# Design review: a minibinder against a DjlA N-terminal domain protein

The target is a co-chaperone DjlA N-terminal domain-containing protein from Bacteroidales.

Target sequence: MNVILSKQEKYAIVSVLIKIMEADGIIDPHEVEFLDGVLVDLNISEQEMEIIQEYDLGQDIAIIKQLSNEKMNAAKELFIKMAKCDGYADPRELQIISSLA

Starting binder sequence: LSEEVREAIAWIQRRIERFAIRLMEEELTERSIESFYRIGRLLIRRFVRRLKGLSDEERERVRRILEDFLERVREFLMRRLRQ

In silico complex, binder last:
């Protein structure tokens, strides 16, 4: 990810990724490795993860919809990659992703 | 701790065990074990946060039980990697 994101933008993106990963109640090793890589790339600390846990989906969507086209495209790529990790996109995951279009 | 909470703990422990088995089946690396551990801690804390009807002391106790279990599984996986 080559874009520069604010703290709130990073937190909202990570918050959505967690929600996509959890959507069907099944956690796949590929999803785990993918999420961990994003956390490293965005330099998210454990303290910041506690902040991210407070974000709800409505708050996430509000922040993400204000992203520039470049940032929005990068975020959508991450969301799609997460949803593809388990080979099946749950309707809830699809609804989350479409809400951001 | 209530019986419902004890059953929830056991359920999470079984999920951790099943996930560890899948890691061993696919490819066991130091990176995959550390990712499992870091994300596992995140998910445990998220789960514990969502439990209803617990005091702060009870939540902390549940968190410690689950994180201690996760650490033991991490140590097992690291030993298997090195054999």
């Amino acid at each position: 990810m080559n874009v520069i994101l604010s703290k709130q933008e990073k937190y909202a993106i990570v918050s959505v990724l967690i929600k996509i990963m959890e959507a069907d109640g099944i956690i796949d090793p590929h999803e785990v490795e993918f999420l961990d890589g994003v956390l490293v790339d965005l330099n998210i600390s454990e303290q910041e993860m506690e902040i991210i846990q407070e974000y709800d989906l409505g708050q996430d969507i509000a922040i993400i919809k204000q992203l520039s086209n470049e940032k929005m495209n990068a975020a959508k790529e991450l969301f799609i990659k997460m949803a593809k990790c388990d080979g099946y996109a749950d309707p809830r995951e699809l609804q989350i992703i479409s809400s951001l279009a | 701790l209530s019986e419902e909470v004890r059953e929830a703990i056991a359920w999470i422990q079984r999920r951790i065990e099943r996930f560890a088995i899948r890691l061993m089946e696919e490819e066991l690396t130091e990176r995959s074990i550390e990712s499992f551990y870091r994300i596992g801690r995140l998910l445990i804390r998220r789960f514990v946060r969502r439990l209803k009807g617990l005091s702060d002391e009870e939540r902390e106790r549940v968190r410690r039980i689950l994180e201690d279990f996760l650490e033991r599984v991490r140590e097992f996986l690291m030993r298997r990697l090195r054999q």

All structures and outcomes here are computed predictions, not measurements.

## The centre of helix 2 and the edge of helix 1

Variant 1 carries L42→E and R46→E in binder helix 2. L42 rests against target M49. R46 lies along target I18, E22 and Q53, with a salt bridge to E22 and a hydrogen bond to Q53, though it is also near the like-charged target K19. With both mutations applied, predicted binding is greatly reduced, and the starting design remains the parent sequence. The binder can no longer be placed reliably on the target. Two carboxylates probably suit this acidic, partly hydrophobic surface poorly, but their effects cannot be separated.

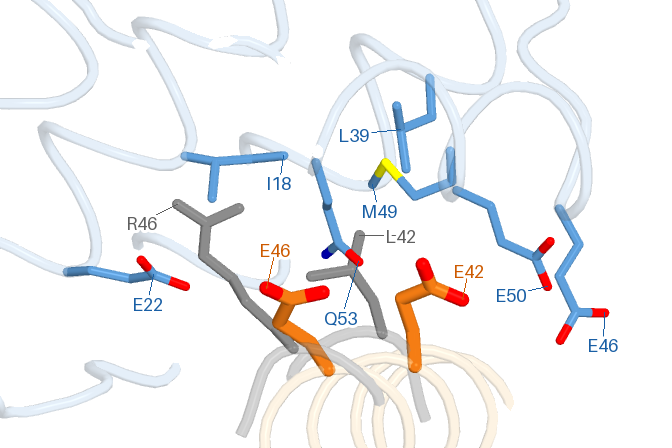
L42→E and R46→E, with old side chains in gray, new ones in orange, and target residues including I18, E22, M49 and Q53 in blue. In every panel, a dashed line is a polar contact in that particular model; the text counts only contacts that most of the models share.

Variant 2 makes R15→E in helix 1, where the arginine donates a hydrogen bond to the backbone of target G25. The computed verdict is a gain, and this becomes the parent sequence. E15 has no lasting contact with the target, so the hydrogen bond appears dispensable. The contacts do not explain why glutamate does better.

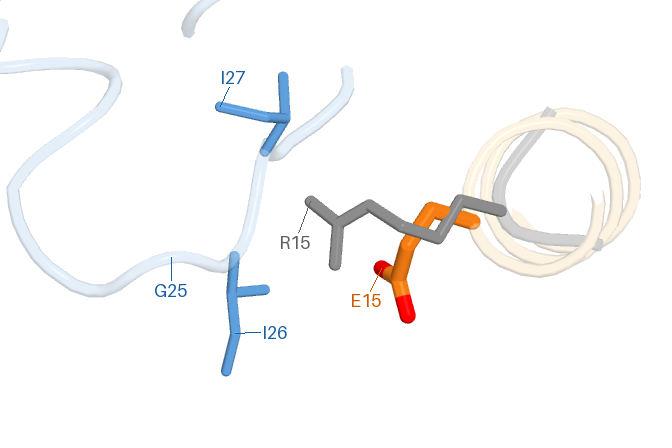
R15→E beside target G25, I26 and I27.

Variant 3 combines Q13→R and F19→H in helix 1. Q13 has no regular target partner, while F19 covers target I27, D28, P29 and V32. This variant is predicted to be neutral for binding and is not kept. R13 stays off the target, and H19 retains only P29 and V32. A smaller, more polar ring seems to be enough for this patch.

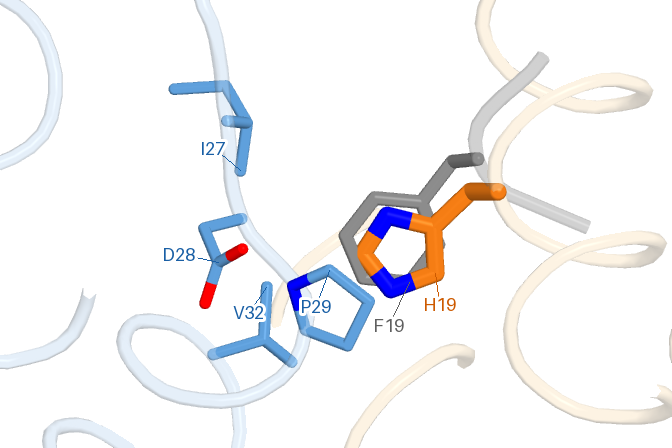
F19→H against target I27, D28, P29 and V32.

Variant 4 pairs R46→E with R50→L. Both arginines form salt bridges with target E22, and R46 also touches target I18 and Q53. Modelled binding worsens sharply, and the parent sequence stands. The new glutamate still touches Q53 but sits near the negative charge of E22, while L50 finds no stable partner. Binder R49 gains a hydrogen bond to the Q53 backbone but loses its bridges to target E50 and E54, and binder L42 leaves I18. Repulsion in place of charge pairing is a likely cause, though neither mutation is tested alone.

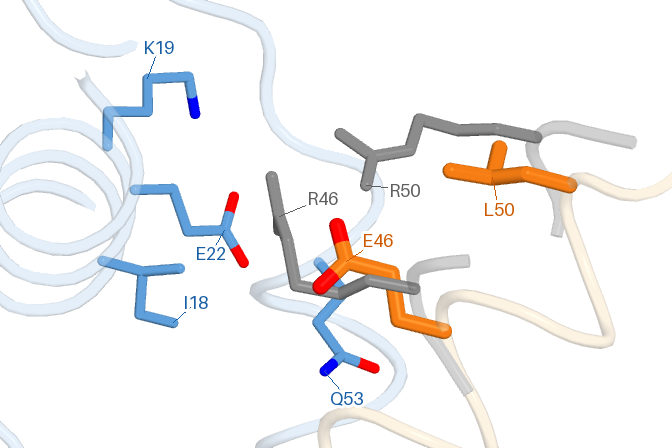
R46→E and R50→L near target I18, K19, E22 and Q53.

## Along helix 2 and the flanks of helix 1

Variant 5 introduces E26→N and R41→H. Binder E26 only grazes target P29 and H30, whereas R41 forms a salt bridge with target E46. With these applied, binding is expected to be reduced, and both are dropped. N26 grazes the same residues, but H41 holds no contact. The lost bridge is the likelier explanation, since histidine is shorter than arginine and mostly uncharged, but an effect of N26 cannot be excluded.

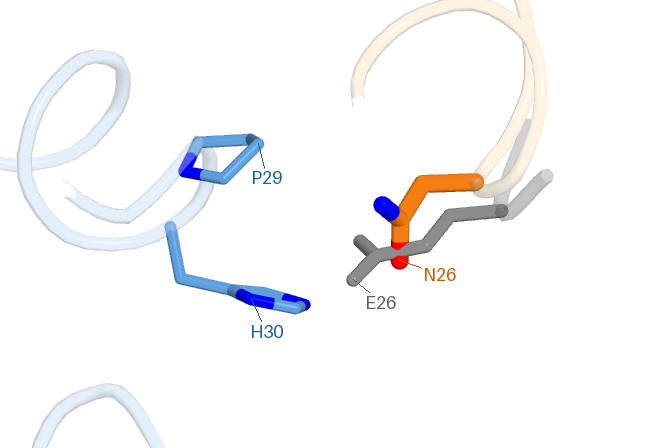
E26→N next to target P29 and H30.

Variant 6 changes the same partner of target E46 with a single mutation, R41→K. The predicted verdict is neutral, and the parent sequence keeps arginine. K41 preserves the salt bridge, suggesting that either long, positive side chain serves here.

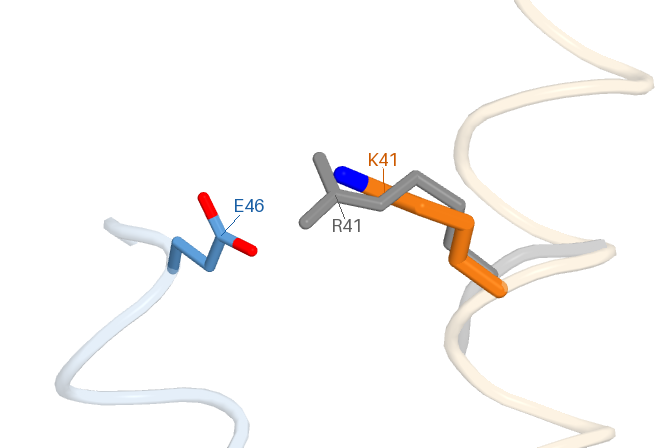
R41→K opposite target E46.

Variant 7 makes I12→Y and M24→E, at helix 1 positions with no persistent target contact. The change is computed to be neutral for binding and is not carried forward. Neither new side chain engages the target, which probably explains why such different chemistry is tolerated.

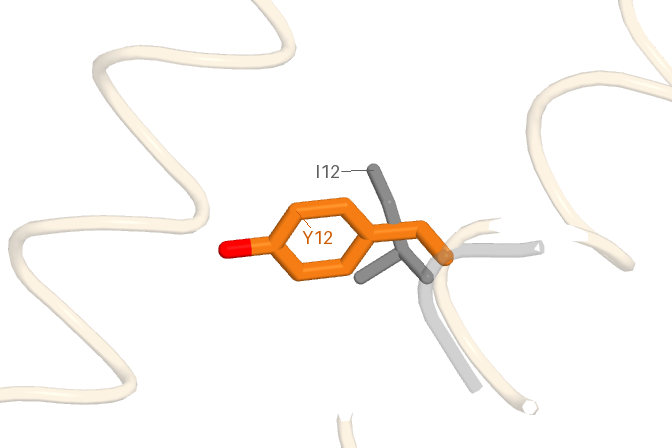
I12→Y, with no target residue close enough to be drawn.

Variant 8 carries I39→H and R46→I. In the parent sequence, I39 nestles among target M21, V32, L35 and D36, and R46 engages target I18, E22 and Q53. Predicted binding worsens greatly, and the pair is discarded. The binder shifts on the target: H39 meets V32, E33 and D36, hydrogen bonding to D36, and I46 leans on M21 and E22 without a salt bridge. Binder W11 picks up target I27, and binder L42 reaches target L35 and D36. Meanwhile binder F19 loses target I27 and D28, and binder S35 loses its hydrogen bond to D36. A polar ring in a largely hydrophobic site, the missing charge at position 46, or both could be responsible.

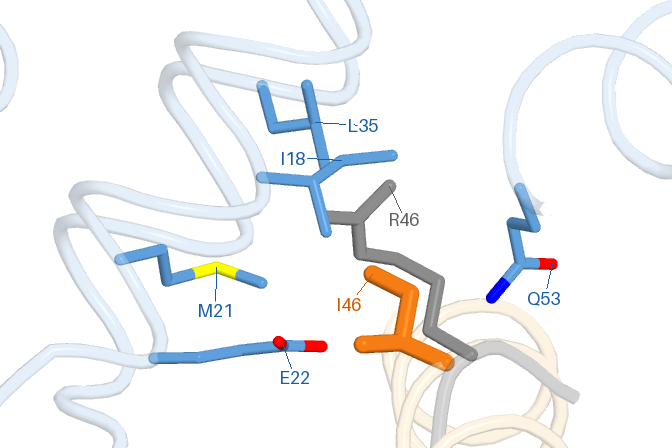
R46→I near target I18, M21, E22, L35 and Q53, with the old binder laid onto the new pose.

Variant 9 combines F36→V and R45→N. Binder F36 just brushes target V32, and R45 forms a salt bridge with target E50. With both applied, modelled binding is much reduced, so the parent sequence is unchanged. V36 still brushes V32, N45 only skims target Q53, and binder L42 gains contact with Q53. Losing the bridge may be costly, but the smaller, β-branched valine could also disturb the binder's own helix or packing.

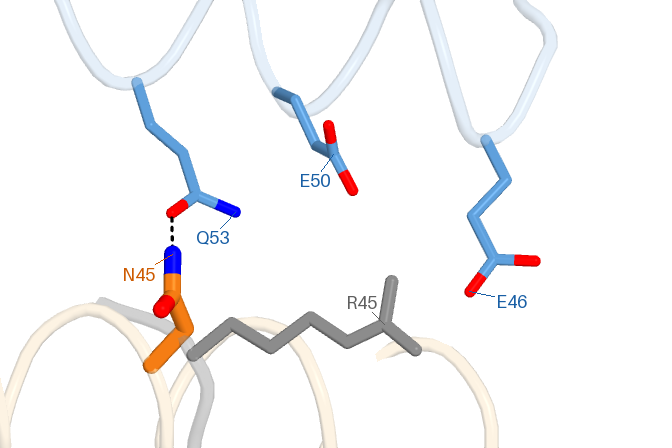
R45→N near target E46, E50 and Q53.

Variant 10 makes R38→Y, replacing an arginine that pairs with target D36. The computed verdict is a large loss, and R38 stays. The tyrosine makes only glancing contact with target D36, L39, S45, E46 and M49. As this is a single mutation, the loss belongs to position 38, most likely because loose aromatic contact cannot replace the salt bridge.

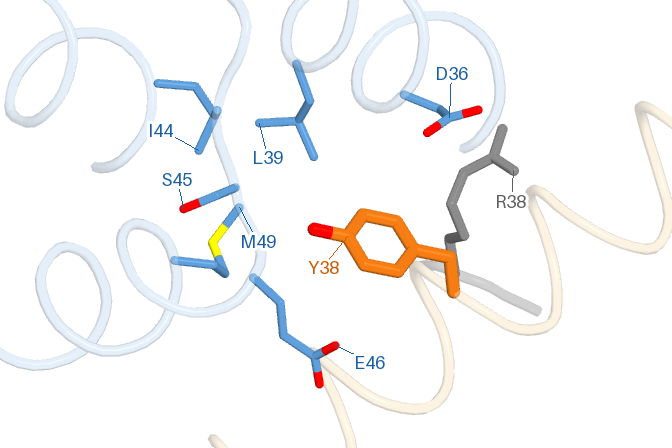
R38→Y among target D36, L39, I44, S45, E46 and M49.

## The patch around target P29 and V32

Variant 11 joins F19→H with F36→M. F19 lies over target I27, D28, P29 and V32, and F36 lightly touches V32. This variant is predicted to be stabilizing for binding and becomes the parent sequence. H19 again keeps only P29 and V32, and M36 remains at the fringe of V32. These contacts offer no clear reason for the gain.

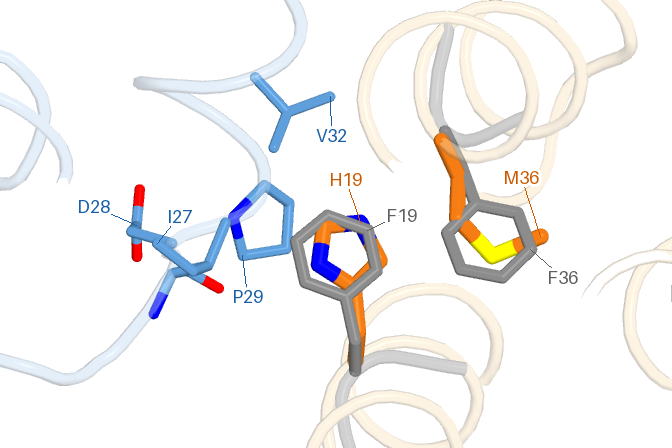
F19→H and F36→M beside target I27, D28, P29 and V32.

Variant 12 applies H19→F, reverting the residue that sits on target P29 and V32 while retaining M36. Predicted binding holds, and the parent sequence keeps histidine. F19 recovers target I27 without evident benefit. Since the two rings perform alike, the preceding gain probably comes from M36, whose flexible side chain may fit better within the binder.

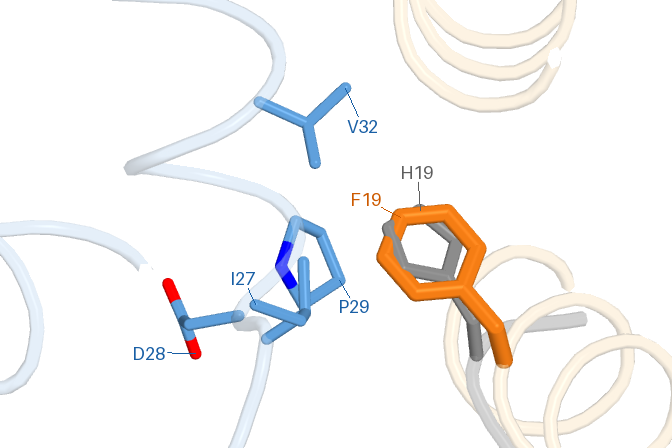
H19→F against target I27, D28, P29 and V32.

## The rim of the interface and positions beyond it

Variant 13 tries R41→K in the current parent sequence, where R41 still pairs with target E46. With lysine in place, binding is expected to be maintained, and the mutation is not adopted. The salt bridge persists once more, supporting the idea that charge and reach are what count here.

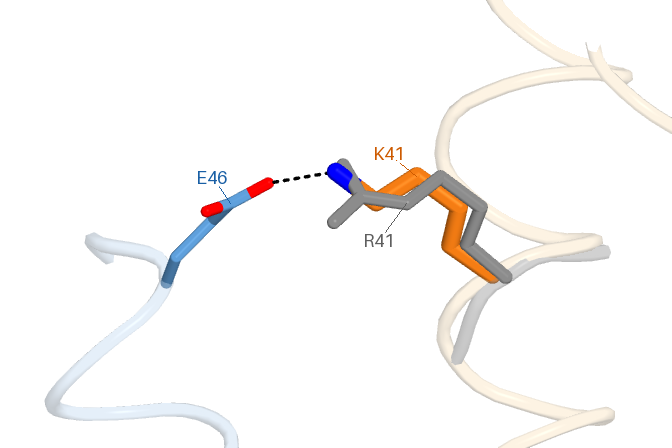
R41→K beside target E46.

Variant 14 makes I21→R in helix 1 and F47→Q in helix 2, where neither original residue has a settled target contact. The modelled verdict is a gain, and both enter the parent sequence. Binder R21 stays clear of the target, Q47 brushes target E22, and binder I39 loses contact with target M21. The extra positive charge might complement the acidic target at a distance, but the contacts do not account for the result, and neither mutation can be credited alone.

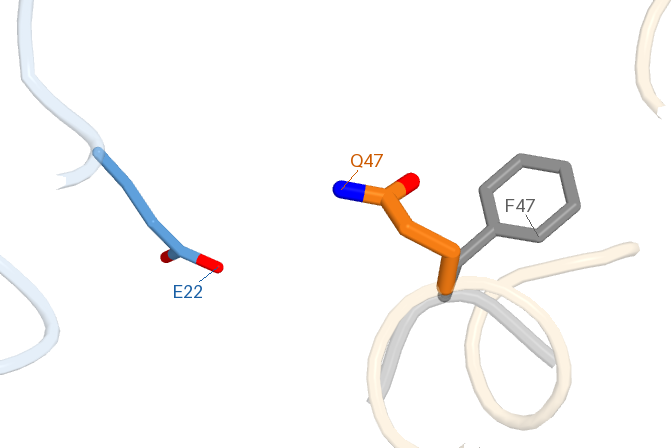
F47→Q near target E22.

Variant 15 tests Q13→R by itself, at a position that does not engage the target. The change is predicted to be neutral for binding and is left out. R13 finds no partner either. Binder R45 gains a salt bridge with target E46, apparently too little to alter the outcome.

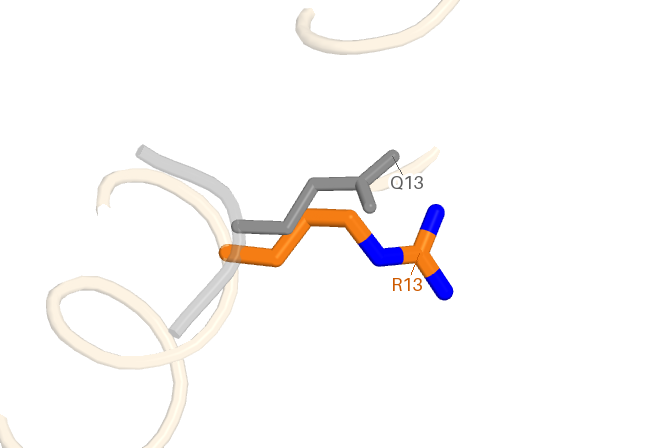
Q13→R, with no target residue near enough to be shown.

Variant 16 makes R63→V in helix 3, where the arginine has no sustained target contact. Computed binding holds, and the parent sequence is retained. V63 is also off the interface. Binder R45 loses its bridge to target E50 at no clear cost, which cautions against blaming that bridge alone for variant 9.

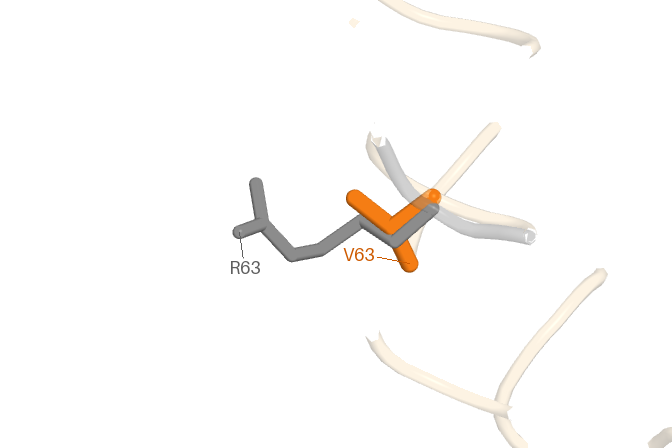
R63→V, with no target residue within drawing range.

## The interface as a whole

The best design is variant 14, which carries R15→E, F19→H, I21→R, F36→M and F47→Q. Its predicted binding is far better than that of the starting design, and its interface is modelled with confidence.

Final binder sequence: LSEEVREAIAWIQREIERHARRLMEEELTERSIESMYRIGRLLIRRQVRRLKGLSDEERERVRRILEDFLERVREFLMRRLRQ

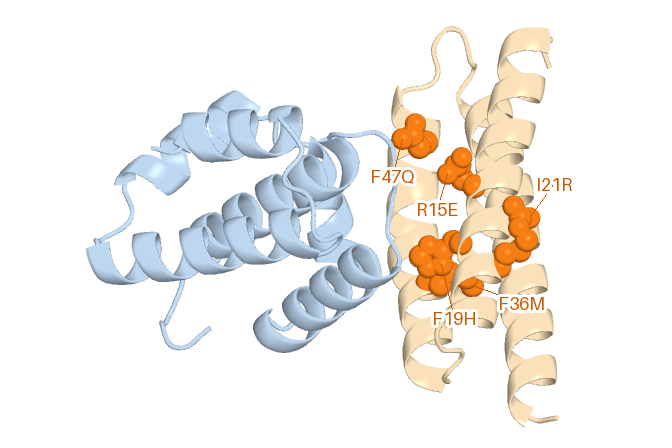
The final complex, with the target in pale blue, the binder in pale orange, and side chains that differ from the start as orange spheres.

The predictions favor a helix that answers the target's acidic residues with long, positive side chains. Binder R31 pairs with target E33, R38 with D36, R41 with E46, R45 with E50, R49 with E50 and E54, and both R46 and R50 with E22. The evidence is cleanest for R38. Every variant that replaces R46 fares far worse, although each includes a second mutation. Position 41 accepts lysine as well as arginine.

Between these charges, the modelled interface is hydrophobic: binder I39 sits on target V32 and L35, L42 on I18 and M49, and L43 on M21 and I27. Binder S35 adds a hydrogen bond to target D36. On helix 1, R22 pairs with target D28, while L23 and either histidine or phenylalanine at position 19 cover target P29.

The predictions disfavor variants that put acidic residues at binder positions 42 and 46, a polar ring at 39, or an uncharged residue at 38, 41 or 46. They favor preserving these central contacts and varying their surroundings, with glutamate at 15, probably methionine at 36, and the R21 and Q47 pair, all of which touch the target lightly or not at all.